# Substitutions in a minibinder against an Elizabethkingia DUF4468 protein

The target was a DUF4468 domain-containing protein from Elizabethkingia.

Target sequence: MKKIILFNSILLTIYTYAQSDSGLLNRSLSDIINYDIKTPNNNKSIEGSPYLSDQFILSRISNVKNTTETRYNAYTDEIEFKSTNNIYIIPKDTVYSTITQQNGFVFTLINSEYFINVYTNKNISFFLKQKISVSPNDSTVKNGYSTNLSNPSYVKDKERYFIFYKDKLYEISKNVKALVNGINSSKITEFIKNNKIIVNDASSVRKLVDFLASIQ

Starting binder: MRRYTEEEAQNLAGLVLLELLPTEEDIEEAMRRAKERIRRRIREEGTLSSEQVREIAQRAAEEVRRER

Backbone model:
């Protein structure tokens, strides 16, 4: 059995689990003690978590023989690894570009950014980007004054969907225009219409990846 | 040629030591030595090349191995 098939099965299971637990994950993050991060111009702790998952997960880093525990910081777009009592950051270098977590997540470094490889068929991949941002303080505006009534918080941005095709990354979060124009094939437009592909639906995007793999 | 700040050099050294040493105890001691040497070299040179960082980590690992 090829490793790609095994990883794809794990990713599908993990992706479904992550989606069904997003509400529970958010509640767990809100229960975390205030978390200090380097934040410009603020002395206050930031509520919530900058990590997609707070837990360190046993992982393999490309070109590193030993396994280590990693977690993804979605605010800084950095992957941390744990060594003894210390936390370090994986250098953004093509040598260390793939991080495979035991939970099934595969992080791939493209143009100095990490993407989650959700599904791959041959050389065509469905990538996910989940960014966490800092929401400004909840402020009450009165008479032109802003008051800082609560700490800022980490919030998840809307997920972004991409297709990686022939070494190019095409965002398809809203529509397929960039992908269709970049590939320049009427078969893709016909496939999307005939199969009612919904670009913000993971199941549909997997079908699109399989189709693209069949025609290359 | 990529140049490394002190923090970036420590990160690279950590990965190198994970490759070279089998136990957390050995990695912790080698990393303590590597961090001290990195800090000293950064004060003198500003930044380090990847080759310099790898050499510092490799030397620290060899010292720890010999002392076993």
């Amino acid at each position: 059995m090829k490793k790609i098939i095994l990883f794809n099965s794990i990713l599908l299971t993990i992706y479904t689990y992550a989606q069904s637990d997003s509400g529970l994950l958010n509640r767990s993050l809100s229960d975390i003690i205030n978390y200090d991060i380097k934040t410009p111009n603020n002395n206050k702790s930031i509520e919530g978590s900058p990590y997609l998952s707070d837990q360190f997960i046993l992982s393999r880093i490309s070109n590193v023989k030993n396994t280590t525990e990693t977690r993804y910081n979605a605010y800084t777009d950095e992957i941390e690894f744990k060594s003894t009592n210390n936390i370090y950051i994986i250098p953004k270098d093509t040598v260390y570009s793939t991080i495979t977590q035991q939970n099934g997540f595969v992080f791939t470094l493209i143009n100095s950014e990490y993407f989650i490889n959700v599904y791959t068929n041959k050389n065509i991949s469905f990538f996910l980007k989940q960014k966490i941002s800092v929401s400004p303080n909840d402020s009450t505006v009165k008479n032109g004054y802003s008051t800082n009534l609560s700490n800022p918080s980490y919030v998840k941005d809307k997920e972004r969907y991409f297709i990686f095709y022939k070494d190019k990354l095409y965002e398809i979060s809203k529509n397929v225009k960039a992908l269709v124009n970049g590939i320049n094939s009427s078969k893709i437009t016909e496939f999307i219409k005939n199969n009612k592909i919904i670009v913000n639906d993971a199941s549909s995007v997997r079908k699109l990846v399989d189709f693209l793999a069949s025609i290359q | 040629m990529r140049r490394y700040t002190e923090e970036e050099a420590q990160n690279l050294a950590g990965l190198v030591l994970l490759e070279l040493l089998p136990t957390e105890e050995d990695i912790e001691e080698a990393m303590r030595r590597a961090k001290e040497r990195i800090r000293r070299r950064i004060r003198e040179e500003g930044t380090l090349s990847s080759e310099q960082v790898r050499e510092i980590a490799q030397r620290a690992a060899e010292e720890v191995r010999r002392e076993r």

Every structure and binding effect described here was computed, and none was measured.

Round 1. E7Y, L12F and K35H together were predicted to diminish binding sharply. In the starting binder, Leu12 on helix 1 rested against target Tyr96, Lys35 on helix 2 hydrogen-bonded to target Tyr88, and Glu7 had no steady partner. The variant could not be placed reliably, leaving the cause unclear, and the starting design remained the baseline.

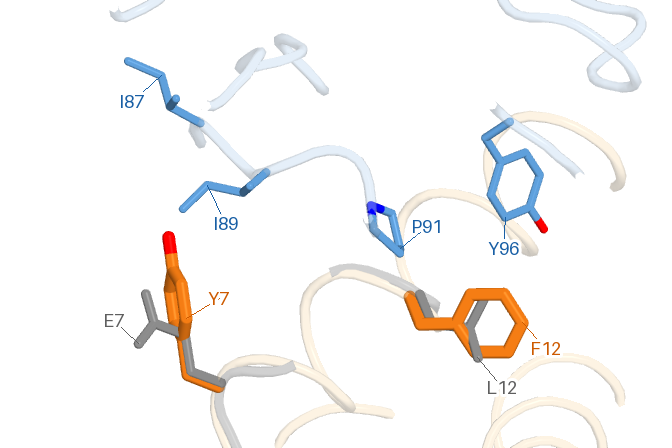
E7Y and L12F, overlaid on the earlier pose, with old side chains in gray, new ones in orange, and target Ile87, Ile89, Pro91 and Tyr96 in blue. These views use one predicted model apiece and draw its polar contacts as dashes; some don't hold up in repeat predictions, and the text doesn't count them.

Round 2. L18A was expected to reduce affinity and was dropped. Leu18, on the binder's first helix, had leaned on target Thr68 and made a backbone hydrogen bond to target Asn66. Alanine gave no dependable pose, suggesting that leucine's larger nonpolar surface mattered.

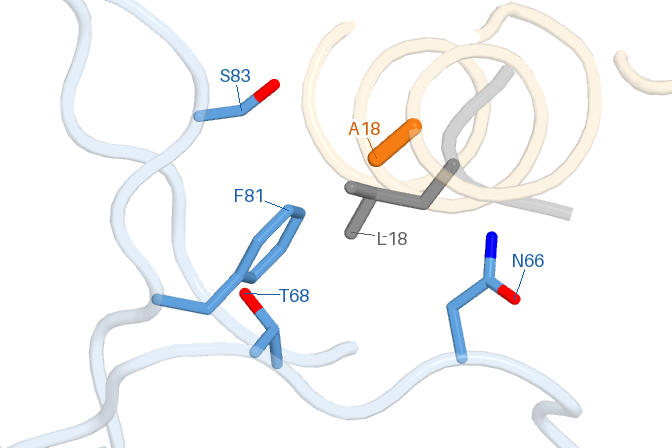
L18A beside target Asn66, Thr68, Phe81 and Ser83.

Round 3. With N11R, the modelled interface deteriorated badly, so the baseline stood. Binder Asn11, on helix 1, had nestled against Tyr88 and Ile89 in a target strand, hydrogen-bonding to the Ile89 backbone. Arginine was perhaps too long for that close approach, though its placement was uncertain.

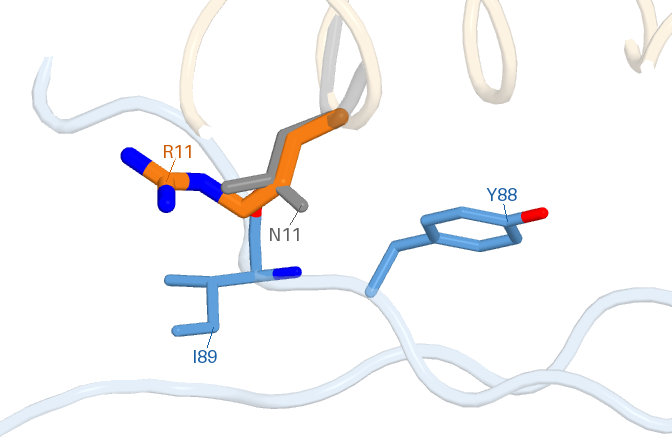
N11R, overlaid on the earlier pose, near target Tyr88 and Ile89.

Round 4. Combining E7V, N11D and L18Y was predicted to diminish binding. Binder Val7 now touched target Arg27, Asp11 formed a salt bridge with that arginine, and Tyr18 lay against target Thr68 and Ser83. But the binder shifted, and although its Glu24 gained a hydrogen bond to target Thr84, Lys35 left target Tyr88 and position 18 lost its bond to target Asn66. The losses may have outweighed the gains, and the variant was set aside.

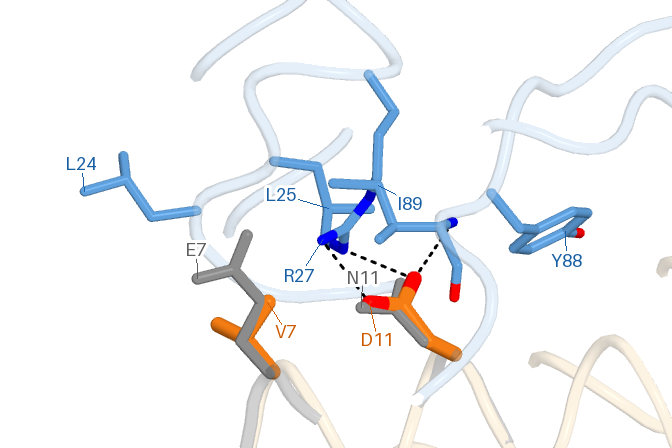
N11D and E7V near target Arg27, Tyr88 and Ile89, with the old binder overlaid on the new pose.

Round 5. N11I, G14A and E45N were expected to reduce affinity greatly, and the baseline was retained. No reliable pose emerged. Isoleucine lacked the polar tip of binder Asn11, a plausible problem beside the target's Ile89 backbone. Binder Gly14 had only grazed target Phe81 and Glu45 had no steady contact, but the three effects could not be separated.

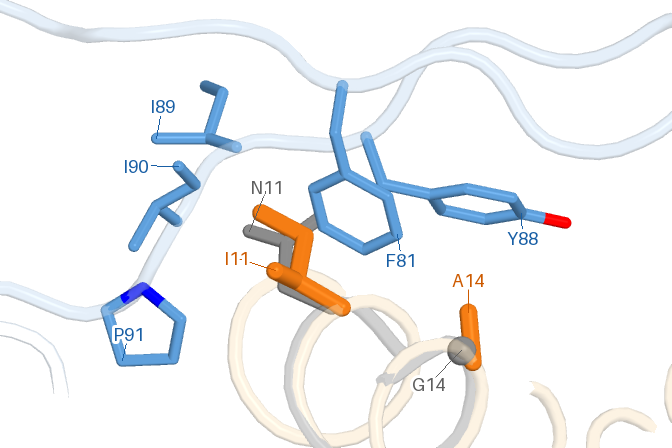
N11I and G14A, overlaid on the earlier pose, near target Phe81, Tyr88 and Ile89.

Round 6. The modelled interface deteriorated with R54L, which was discarded. Arg54 had reached from the binder's third helix to hydrogen-bond with target Tyr96. A leucine side chain could not supply that bond, which may explain why the variant found no convincing placement.

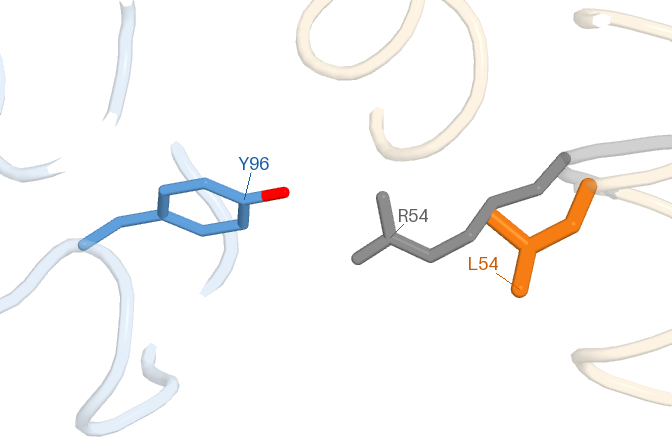
R54L beside target Tyr96.

Round 7. E28A left predicted binding about the same and was not adopted. On binder helix 2, Glu28 had brushed target Thr84 and Asn85, whereas alanine settled against Thr84. The negative charge apparently contributed little at this target loop.

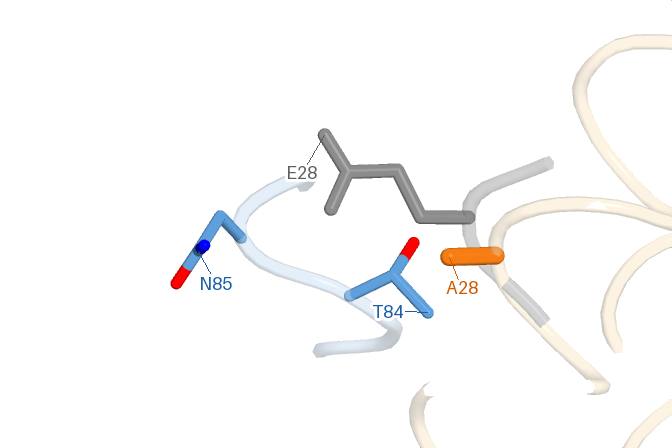
E28A beside target Thr84 and Asn85.

Round 8. N11D alone was expected to enhance affinity, and this design became the baseline. Like asparagine, the similarly sized aspartate sat against target Tyr88 and Ile89 and hydrogen-bonded to the Ile89 backbone, so the contacts did not explain the gain. The result suggested that the setback in round 4 involved the accompanying substitutions.

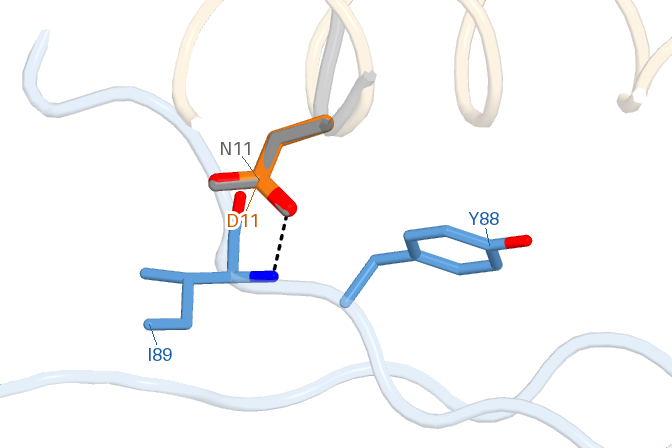
N11D beside target Tyr88 and Ile89.

Round 9. D11I, L18N and R54M were predicted to diminish binding severely, and none was kept. They removed the binder side chains that hydrogen-bonded to target Ile89 and Tyr96, and put a polar amide where leucine had met target Asn66 and Thr68. With no trustworthy pose, any of these could have been responsible.

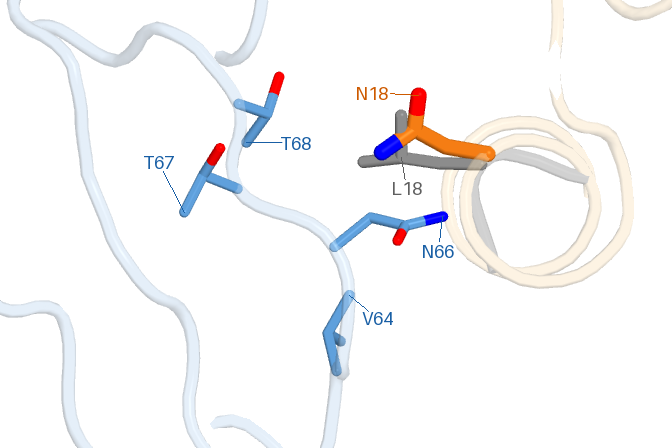
L18N, overlaid on the earlier pose, near target Val64, Asn66, Thr67 and Thr68.

Round 10. With G14A, E28K and I42A, the modelled interface improved greatly, and all three entered the baseline. On binder helix 1, Gly14 had scarcely reached target Phe81, while Ala14 fitted against both Phe81 and Tyr88. On helix 2, Lys28 met target Thr84, and position 42 had no steady target contact before or after. A helix-favoring alanine offering its methyl group to two aromatic rings was an appealing explanation, but this round did not isolate it.

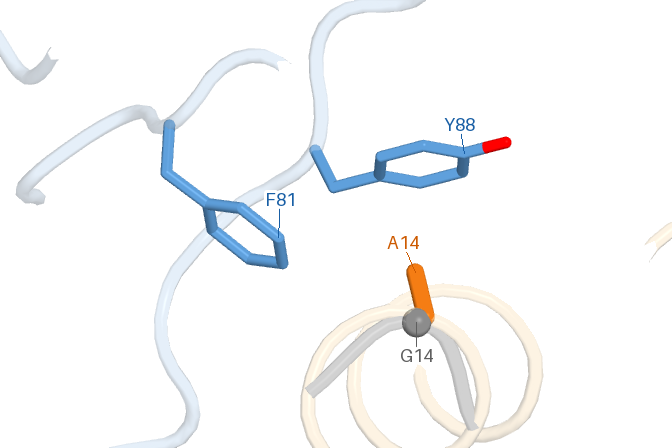
G14A near target Phe81 and Tyr88, with the old binder overlaid on the new pose.

Round 11. Expected affinity hardly moved with Q10I, and the baseline stayed. Gln10 on binder helix 1 had skimmed target Tyr88, and isoleucine made fuller contact with it. Extra nonpolar contact with that tyrosine was evidently not enough to help.

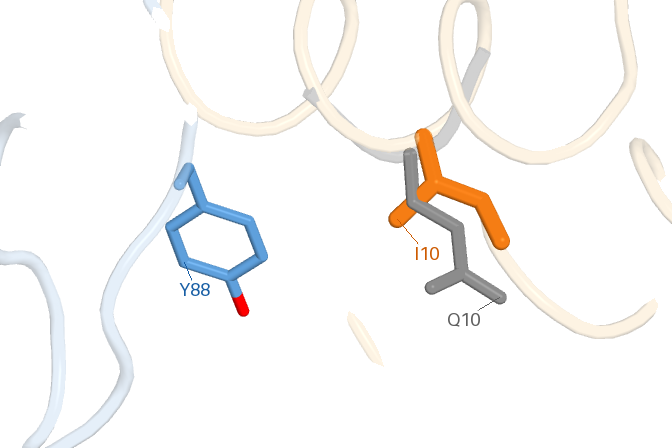
Q10I beside target Tyr88.

Round 12. D11S, L18E and I27Q were expected to reduce affinity substantially and were rejected. Binder Ser11 kept the hydrogen bond to target Ile89 but lost aspartate's close fit against Tyr88 and Ile89. Binder Glu18 traded contact with target Thr68 and Phe81 for a hydrogen bond to Ser83. Gln27 still met target Thr84, while binder Leu15 lost target Val64. The pattern suggested that hydrogen bonds could not make up for lost packing.

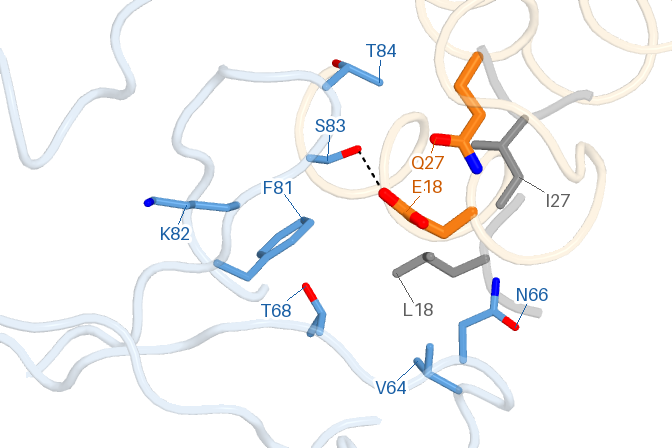
L18E and I27Q among target residues including Asn66, Thr68, Phe81, Ser83 and Thr84.

Round 13. D11M was predicted to diminish binding steeply and went no further. The binder had no reliable placement once a long, nonpolar methionine replaced the aspartate bonded to the target's Ile89 backbone. Together with the arginine result, this pointed to a need for a short, polar side chain.

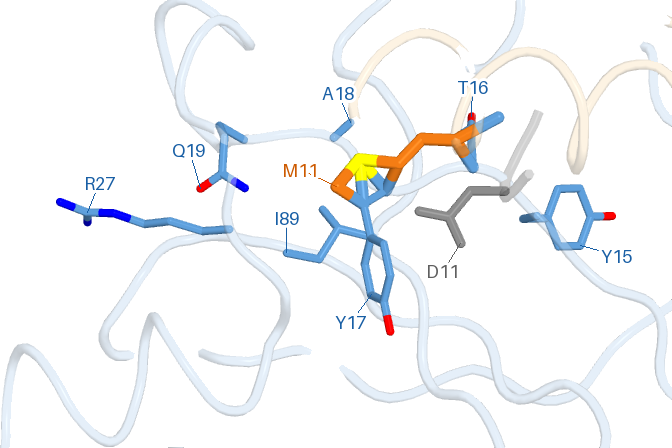
D11M with target residues including Tyr15, Tyr17, Arg27 and Ile89.

Round 14. The reversal K28E left the modelled interface about as good as before, so the baseline kept lysine. Both residues rested on target Thr84, although binder Glu24 lost its contact there in the variant. This indifference to charge implied that the gain in round 10 came mainly from G14A, I42A or both.

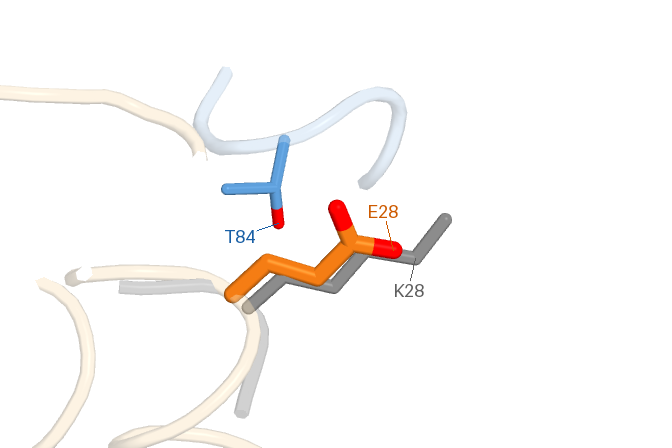
K28E beside target Thr84.

Round 15. Under L18Y, the modelled interface deteriorated markedly, and leucine stayed. Tyrosine lay along target Asn66, Thr67 and Thr68 and hydrogen-bonded to the Thr67 backbone, but gave up leucine's contact with Phe81 and the backbone bond to Asn66. Elsewhere, binder Tyr4 gained a hydrogen bond to target Asp93, and binder Lys28 left target Thr84. The rigid ring probably could not fit where leucine had.

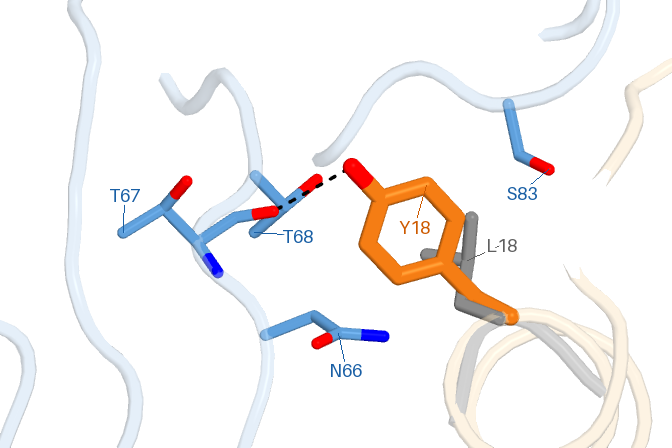
L18Y near target Asn66, Thr67, Thr68 and Ser83, with the old binder overlaid on the new pose.

Round 16. D11P, A14G and R54K were expected to reduce affinity heavily, leaving the baseline in place. No dependable pose was found. Proline may have distorted binder helix 1 beside target Ile89, glycine removed the methyl group facing target Phe81 and Tyr88, and lysine may not have reproduced arginine's bond to target Tyr96.

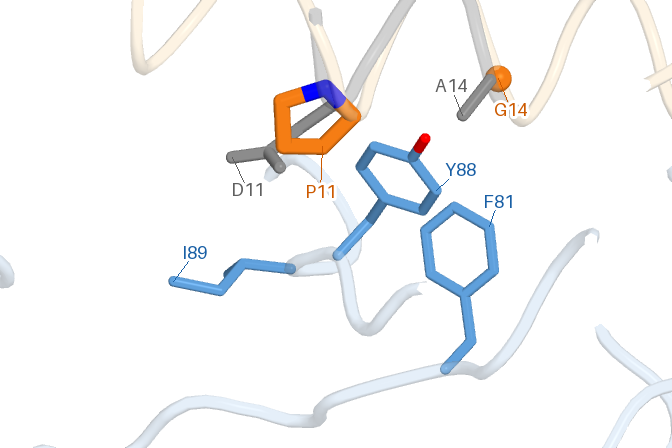
D11P and A14G, overlaid on the earlier pose, near target Phe81, Tyr88 and Ile89.

Round 17. Q10F was predicted neither to boost nor to diminish binding appreciably, and was not kept. Like glutamine, phenylalanine made only glancing contact with target Tyr88, consistent with binder position 10 lying at a tolerant edge of the interface.

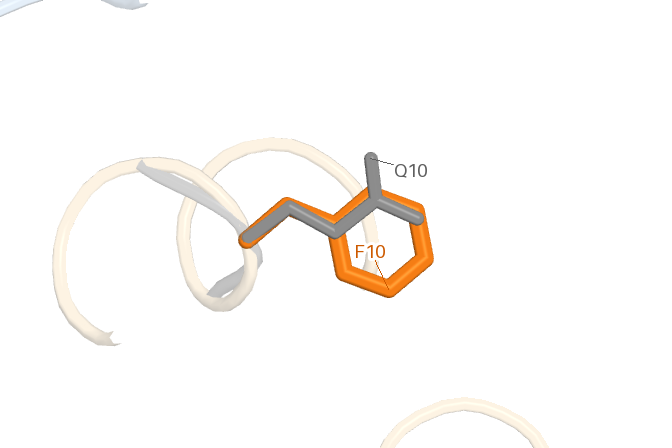
Q10F, with no target residue near enough to be drawn.

The best design came from round 10 and carried N11D, G14A, E28K and I42A. It was predicted to bind far better than the starting design, through a confidently modelled interface.

Final binder: MRRYTEEEAQDLAALVLLELLPTEEDIKEAMRRAKERIRRRAREEGTLSSEQVREIAQRAAEEVRRER

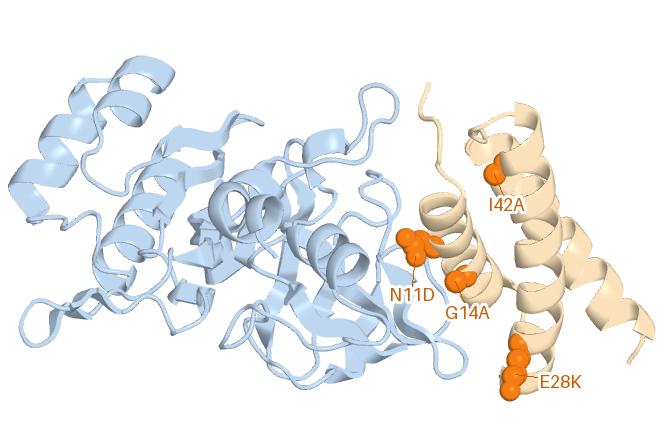
The final complex, with the target in pale blue, the binder in pale orange, and the side chains changed by N11D, G14A, E28K and I42A as orange spheres.

The predictions favored a binder whose first helix covered the target's Phe81, Tyr88 and Ile89. Binder position 11 did best with a short, polar side chain that both fitted against the strand and hydrogen-bonded to its backbone, aspartate ahead of asparagine. Position 18 favored leucine over the smaller alanine and the bulkier tyrosine. Alanine at 14 suited the two aromatic rings, although its benefit was never separated from that of I42A.

Around that center, the models favored arginine at binder position 54, hydrogen-bonded to target Tyr96. The binder's nonpolar Leu12 and Leu15 also met Tyr96, while its Met31 and Lys35 held target Tyr88, though none of those four was tested alone. Binder positions 10 and 28 tolerated quite different side chains. The predictions argued against long or nonpolar residues at 11, against leucine at 54 and, from combined substitutions only, against polar residues at 18. Variants that gained hydrogen bonds while surrendering established packing were consistently predicted to bind less well.